Researcher: The target is a transcriptional repressor from Syntrophomonadaceae, possibly just one domain of it.

Its sequence: MGANHLDARNWDQAIRKLGKKATPQRKAILTALSQQDKPATVDEIFIEVREHQKTSLSTVYRNLELLFSQGLINKQGFPGEKARYSLKRDTHEHTLVCIDCRKIVAITGCPLESYAVEIGLRENFVVLDHRMEMYGYCQKCSQIRGRVSD

The starting design, a 69-residue minibinder: MTYEEFMKEVEEKGAEAFVEAAKRYLKDPNYFSPEMREVIKQMARKVLEQGNYDDDWLEYVRLLKEVLQ

Folding the sequences together gives this model.
């Protein structure tokens, strides 16, 4: 049995399990996030959602915060840049992010699981989750920044 | 308060900035520039057109209805 678990009907169920209505705007937001290769800003989500639903920035922000608070999406940011959102997956999300083109490569496996526990013990925290984001340049952007001989 | 200033608050506070703007508009609409007053009203109209809100939206919807009165 395949793991084709990414259709919009699963999001209806996830939203309803939280005791919330599966509104067209919430489904449109999740669909927009599922179709993108990289985390999106609110403006990018808004543009995509308004192609299919009447909406406003207020509506998009409010729903994104609900979805984030309920654990359905992730929120991340670069210093000095707007926050970006992405779907939350069942596994820990460890990523490489290209600074130039924003390409994201998901990293499988987590070498830091035991280290997170060790830090929690050292700092008297109960560590519930963690994520690792690494920033750099993908091969294409690195080649552009470097010299191209010939 | 101008639109640009408001959007910086939105980036910092998220959805709460919209609630605060609606509340401030009701107390003193002249706090906002004329352009921003129209943005607040247009946003209120768009939110109210959606319908089908959860119970936790009821207070926000009430504020926005007052903004348009």
């Amino acid at each position: 049995m395949g793991a084709n678990h990414l259709d919009a009907r699963n999001w209806d169920q996830a939203i309803r399990k939280l005791g919330k209505k599966a509104t067209p705007q919430r489904k449109a937001i999740l669909t927009a996030l599922s179709q993108q290769d990289k985390p999106a800003t609110v403006d990018e989500i808004f543009i995509e959602v308004r192609e299919h639903q009447k909406t406003s920035l207020s509506t998009v922000y409010r729903n994104l915060e609900l979805l984030f608070s309920q654990g359905l999406i992730n929120k991340q940011g670069f210093p000095g840049e707007k926050a970006r959102y992405s779907l939350k997956r069942d596994t820990h999300e460890h990523t490489l992010v290209c600074i130039d083109c924003r390409k994201i490569v998901a990293i499988t496996g987590c070498p830091l699981e035991s280290y997170a526990v060790e830090i929690g013990l050292r700092e008297n925290f109960v560590v519930l989750d963690h994520r690792m984001e690494m920033y750099g340049y993908c091969q294409k952007c690195s080649q552009i920044r470097g010299r191209v001989s010939d | 308060m101008t639109y640009e200033e408001f959007m910086k608050e939105v980036e910092e506070k998220g959805a709460e900035a919209f609630v605060e703007a609606a509340k401030r508009y009701l107390k003193d609409p002249n706090y906002f520039s004329p352009e921003m007053r129209e943005v607040i009203k247009q946003m209120a109209r768009k939110v109210l057109e959606q319908g089908n809100y959860d119970d936790d939206w009821l207070e926000y919807v009430r504020l926005l209805k007052e903004v348009l009165q």

Where does it sit?

Modeller: Mainly against a helical stretch of the target from Leu57 to Glu65, and also by the target's Arg26 and Lys82. All structures and outcomes here are predictions, not measurements.

Researcher: The first trial is W57E/Y60F. Both binder residues lie in helix 4 against target Arg62, and Trp57 also meets target Thr59.

Modeller: Computed binding goes down sharply, and no reliable pose emerges. Losing the tryptophan's broad surface or the tyrosine's hydroxyl may matter, but the two effects can't be separated.

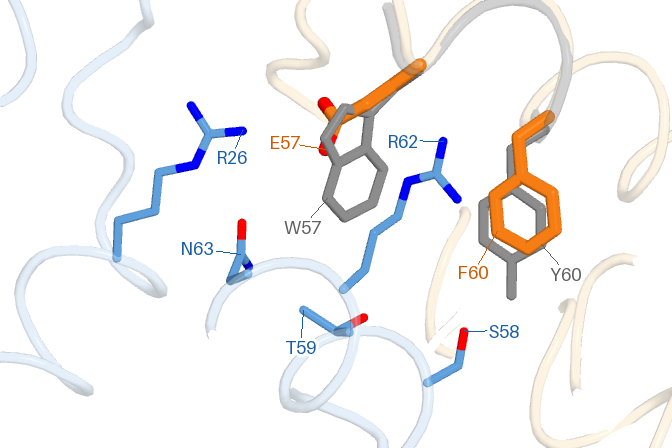
W57E/Y60F near target Thr59 and Arg62, with old side chains gray, new ones orange and target residues blue. The close-ups each come from a single predicted structure, whose polar contacts are dashed; the text counts only contacts that most of the models share.

Researcher: What about E11W/F18Q/M43H? Binder Glu11 rests on target Lys82, Phe18 in helix 2 covers target Leu57, Ser58 and Tyr61, and Met43 has no lasting contact.

Modeller: It underperforms badly in silico, with no dependable placement. A polar glutamine plausibly suits the greasy leucine and tyrosine poorly, though the other substitutions could contribute.

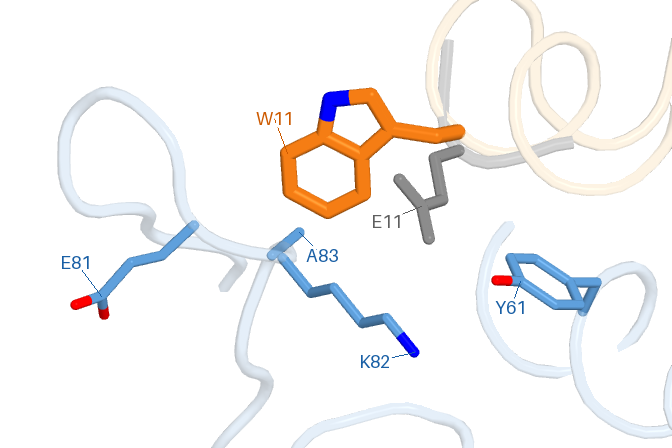
E11W near target Tyr61 and Lys82.

Researcher: And K46L alone? Binder Lys46, in helix 3, just grazes target Ser56.

Modeller: Predicted binding is greatly reduced, and the docking becomes uncertain. So faint a contact doesn't explain that, though leucine may be ill suited to these polar surroundings.

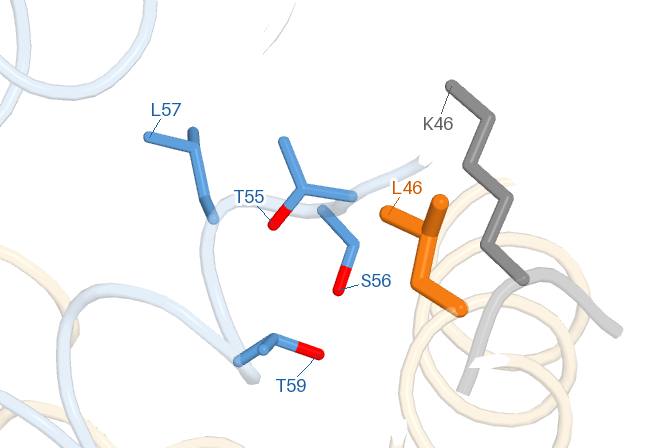
K46L near target Thr55 and Ser56.

Researcher: Next is E16Q/K46R/D56L. Binder Glu16, Lys46 and Asp56 only brush target Glu65, Ser56 and Arg62, respectively.

Modeller: That comes out far behind in the prediction, without a trustworthy pose. Removing two acids may be unfavorable at a site bearing several arginines.

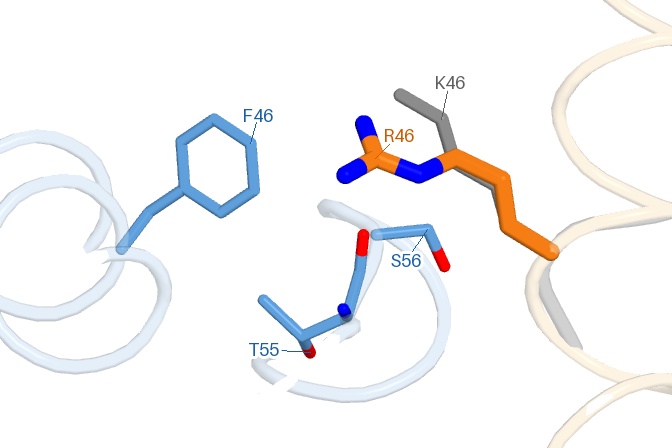
K46R near target Phe46, Thr55 and Ser56.

Researcher: How does A15K/W57E/Q69N fare? Binder Ala15 nestles against target Tyr61 and Arg62, its backbone hydrogen-bonding to target Glu65. Trp57 lies on target Thr59 and Arg62, while Gln69 is free.

Modeller: Computed binding drops steeply, and no clear complex forms, so the starting design remains the baseline. Lysine could crowd the alanine's spot and repel target Arg62, but it isn't tested alone.

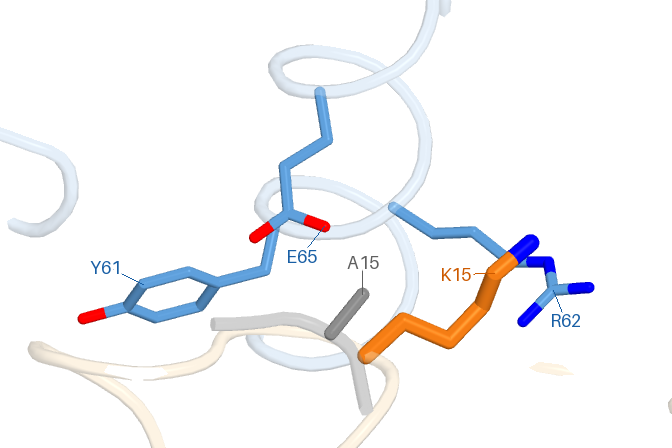
A15K near target Tyr61, Arg62 and Glu65.

Researcher: Then M43D/K46E, both in binder helix 3. Met43 has no regular partner, and Lys46 skims target Ser56.

Modeller: It outperforms the baseline in silico and replaces it. Asp43 hydrogen-bonds to target Ser56 and Ser58 and to the backbone of target Leu57 and Ser58. Glu46 forms a salt bridge with target Arg50 and lies against target Thr55 and Ser56. Binder Ala15 loses its contacts, but the acids seem to more than compensate. Carboxylates suit the hydroxyls and backbone amides at a helix's start, though the credit here is shared.

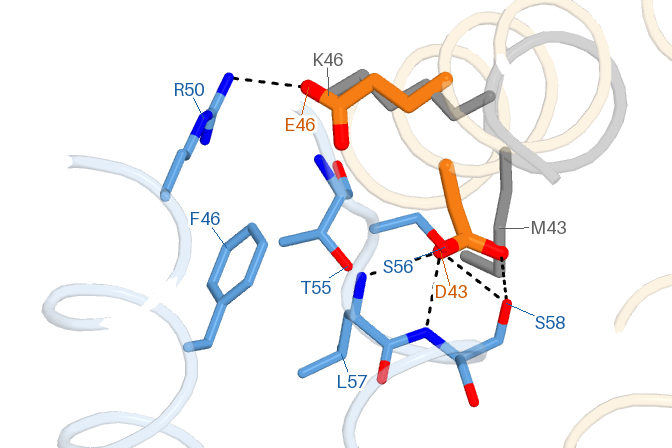
M43D/K46E near target Arg50, Ser56, Leu57 and Ser58.

Researcher: What does Q42A do? Binder Gln42, in helix 3, holds no steady target contact.

Modeller: Predicted binding is essentially unchanged, and the substitution isn't kept. Alanine makes no contact either, so this side chain seems dispensable.

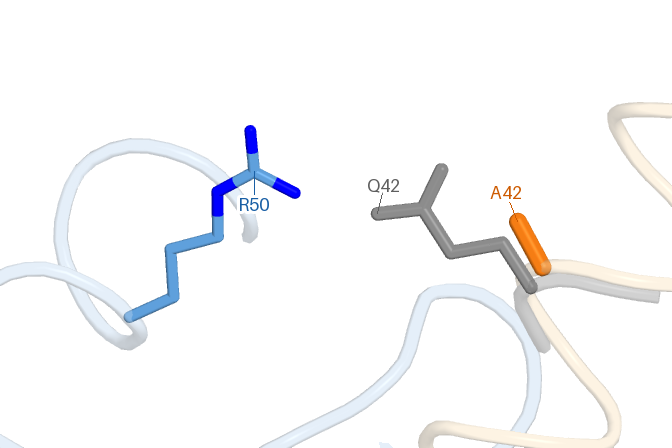
Q42A near target Arg50.

Researcher: Now F18N/V47S. Binder Phe18 covers target Leu57, Ser58 and Tyr61, and Val47 lightly touches target Ser56, Ser58 and Thr59.

Modeller: The pair comes out behind in the prediction. Ser47 gains a hydrogen bond to target Ser56, but Asn18 only grazes target Ser58 and Arg62. The new bond probably can't repay the lost ring packing.

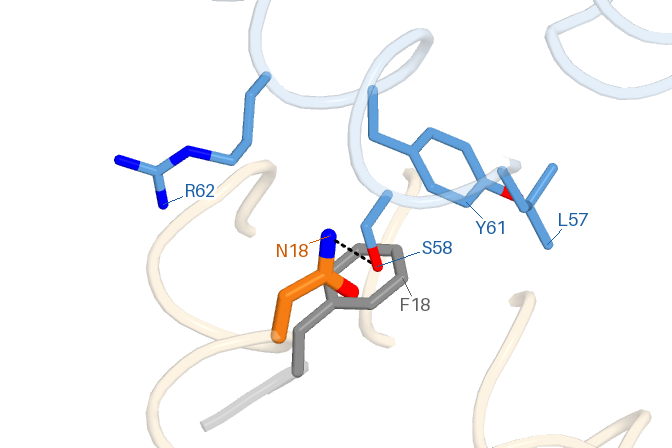
F18N near target Leu57, Ser58, Tyr61 and Arg62.

Researcher: And W57F alone? In this baseline, binder Trp57 leans on target Ser58 and Arg62.

Modeller: Computed binding goes up substantially, making this the new baseline. Phe57 fits against target Thr59, Arg62 and Asn63. Binder Ala15 regains target Tyr61 and Arg62, and binder Met7 takes over from Tyr3 against target Leu57. Shedding bulk may let the binder seat better.

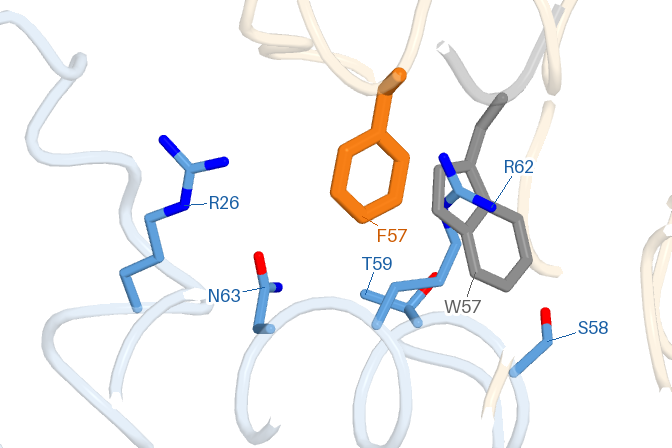
W57F near target Thr59, Arg62 and Asn63.

Researcher: What about E11I/F18E/F57M? Binder Glu11 meets target Lys82, Phe18 covers target Leu57, Ser58 and Tyr61, and Phe57 meets target Thr59, Arg62 and Asn63.

Modeller: Predicted binding is heavily reduced, with no credible pose. Two rings go at once, and burying a charge at binder position 18 is a likely cost.

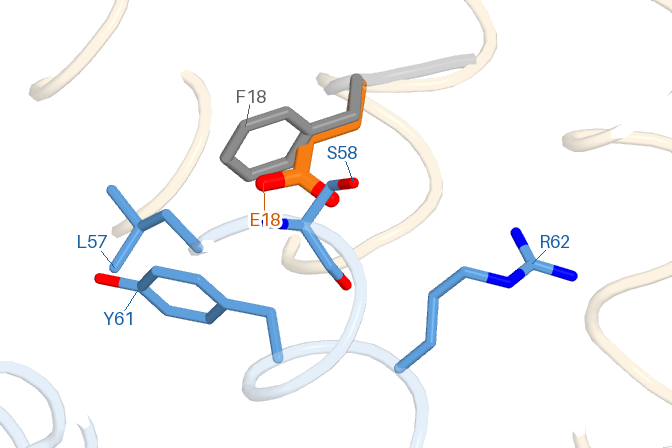
F18E near target Leu57, Ser58 and Tyr61.

Researcher: Q69N by itself? Gln69 ends the binder and has no stable target contact.

Modeller: Computed binding holds level, and the baseline stays. Asparagine is equally disengaged, so this substitution is unlikely to explain the drop with A15K/W57E/Q69N.

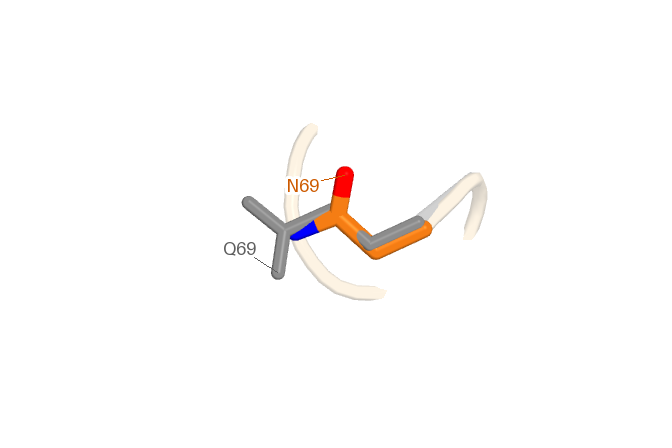
Q69N, with no target residue close enough to draw.

Researcher: Next, V10L/D43P/N52S. Binder Val10, in helix 1, touches target Tyr61, Asp43 hydrogen-bonds to target Ser56 and Ser58, and Asn52, in a loop, rests on target Pro24.

Modeller: This underperforms by a wide margin in silico. The pose shifts: Leu10 keeps target Tyr61, Ser52 lets go of target Pro24, and Pro43 touches the serines without hydrogen-bonding. Those missing bonds are a likely cause, and proline may also distort helix 3.

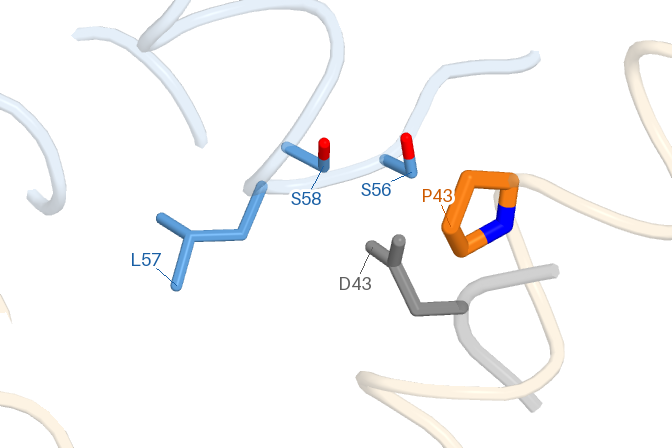
D43P near target Ser56, Leu57 and Ser58.

Researcher: And F18N/Y53N/F57V? Binder Phe18 sits on target Leu57, Ser58 and Tyr61, Tyr53 grazes target Lys21, and Phe57 lies on target Thr59, Arg62 and Asn63.

Modeller: It comes out well behind in the prediction, and its placement is unresolved. Stripping three aromatic side chains probably removes too much packing.

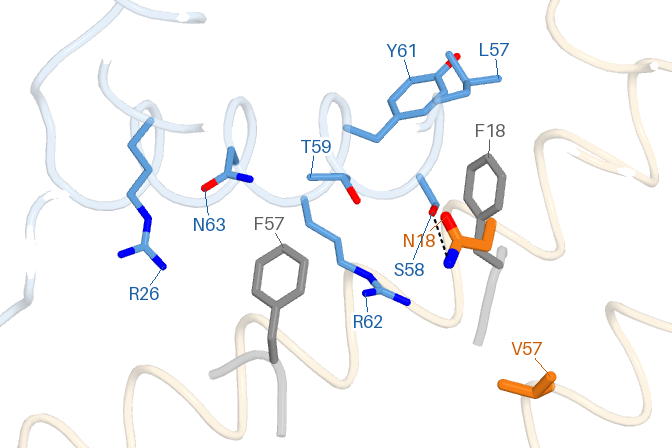
F18N/F57V near target Leu57, Tyr61, Arg62 and Asn63.

Researcher: How about G14A/Q50P? Binder Gly14, in a loop, brushes target Tyr61 and Glu65. Gln50, in helix 3, touches target Gln25 and Lys54 and hydrogen-bonds to target Thr59.

Modeller: Computed binding goes a long way down, leaving no convincing pose. Proline can't reproduce that bond and disrupts helices, while alanine might strain a turn that needs glycine.

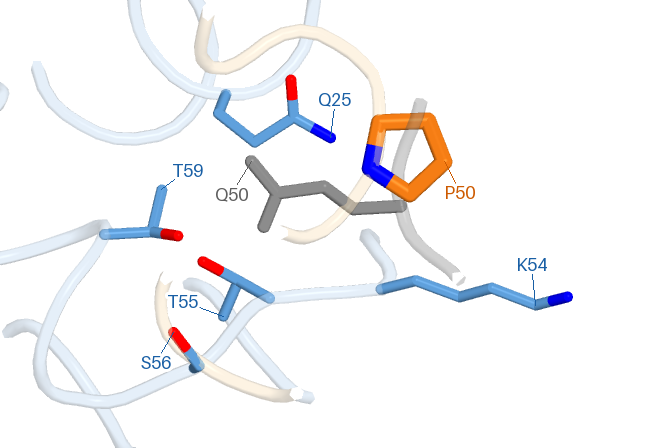
Q50P near target Gln25, Lys54 and Thr59.

Researcher: Then N52D/F57E/L64V. Binder Asn52 rests on target Pro24, Phe57 meets target Thr59, Arg62 and Asn63, and Leu64 makes no lasting target contact.

Modeller: Predicted binding is improved, and all three enter the baseline. Glu57 lies along target Arg62 and forms a salt bridge with it, Asp52 keeps target Pro24, and Val64 stays clear. The salt bridge is a plausible reason, though not isolated. Glu57 also appeared in two trials that fell sharply, so its value may depend on accompanying substitutions, or on Asp43 and Glu46 already anchoring the binder.

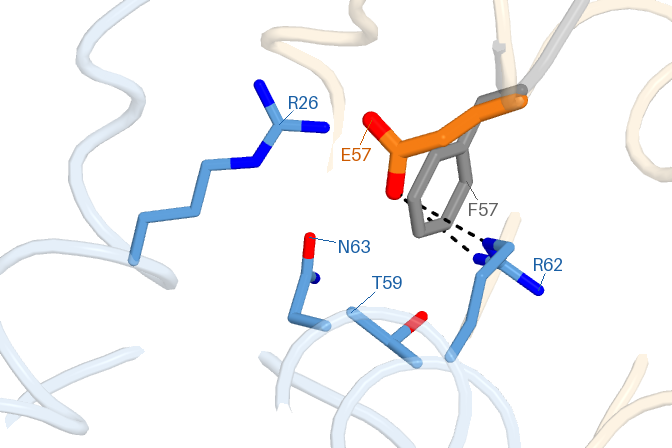
F57E near target Thr59, Arg62 and Asn63.

Researcher: What does E11H do? Binder Glu11, in helix 1, now hydrogen-bonds to target Tyr61 and touches target Lys82.

Modeller: It ties with the baseline in silico and isn't adopted. His11 keeps target Lys82 but loses the hydrogen bond, while binder Glu57 gains one to target Asn63. The acid at position 11 appears nonessential.

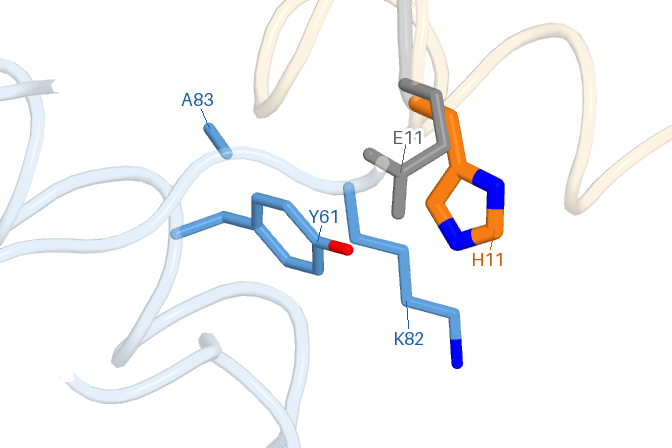
E11H near target Tyr61, Lys82 and Ala83.

Researcher: And F18Y/L26K? Binder Phe18 covers target Leu57, Ser58 and Tyr61, while Leu26, also in helix 2, has no steady target contact.

Modeller: Predicted binding is about the same, so the baseline stands. Tyr18 packs only against target Ser58, and Lys26 stays unengaged. Keeping a ring may suffice, though the contacts don't explain why the reduced packing costs so little.

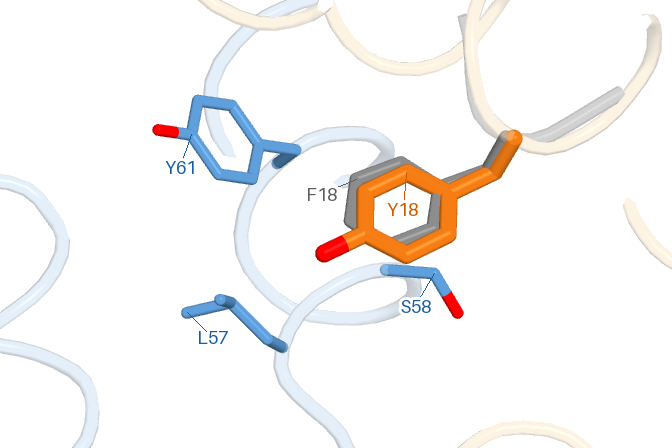
F18Y near target Leu57, Ser58 and Tyr61.

Researcher: Which design is best overall?

Modeller: The one carrying M43D/K46E/N52D/W57E/L64V relative to the start. It comes out far ahead of that design in the prediction, with a confidently modelled interface.

Its sequence: MTYEEFMKEVEEKGAEAFVEAAKRYLKDPNYFSPEMREVIKQDAREVLEQGDYDDDELEYVRLVKEVLQ

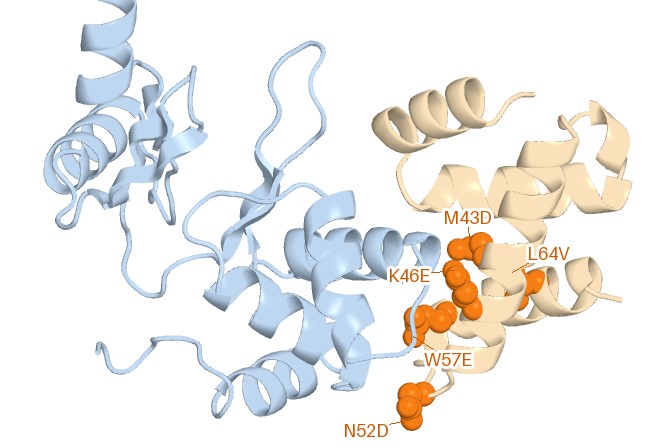
The whole final complex, with the target pale blue, the binder pale orange and side chains that differ from the start as orange spheres.

Researcher: So what does this target want from a binder?

Modeller: The predictions favor acids facing its arginines and serines. Binder Asp43 hydrogen-bonds to target Ser56 and Ser58, Glu46 pairs with target Arg50, and Asp54 and Asp56 pair with target Arg26. At binder position 57, facing target Arg62, phenylalanine is preferred to tryptophan, and glutamate works in the final context.

They also favor an aromatic ring at binder position 18, by target Leu57, Ser58 and Tyr61. The best design keeps Val10 and the small Ala15 against target Tyr61, Gln50 bonded to target Thr59, and Tyr60 on target Ser58 and Arg62. Binder positions 11, 42 and 69 tolerate at least some change.

The predictions disfavor leucine at binder position 46. On evidence from combined substitutions, they also argue against arginine there, lysine at 15, nonaromatic polar residues at 18, and proline at 43 or 50.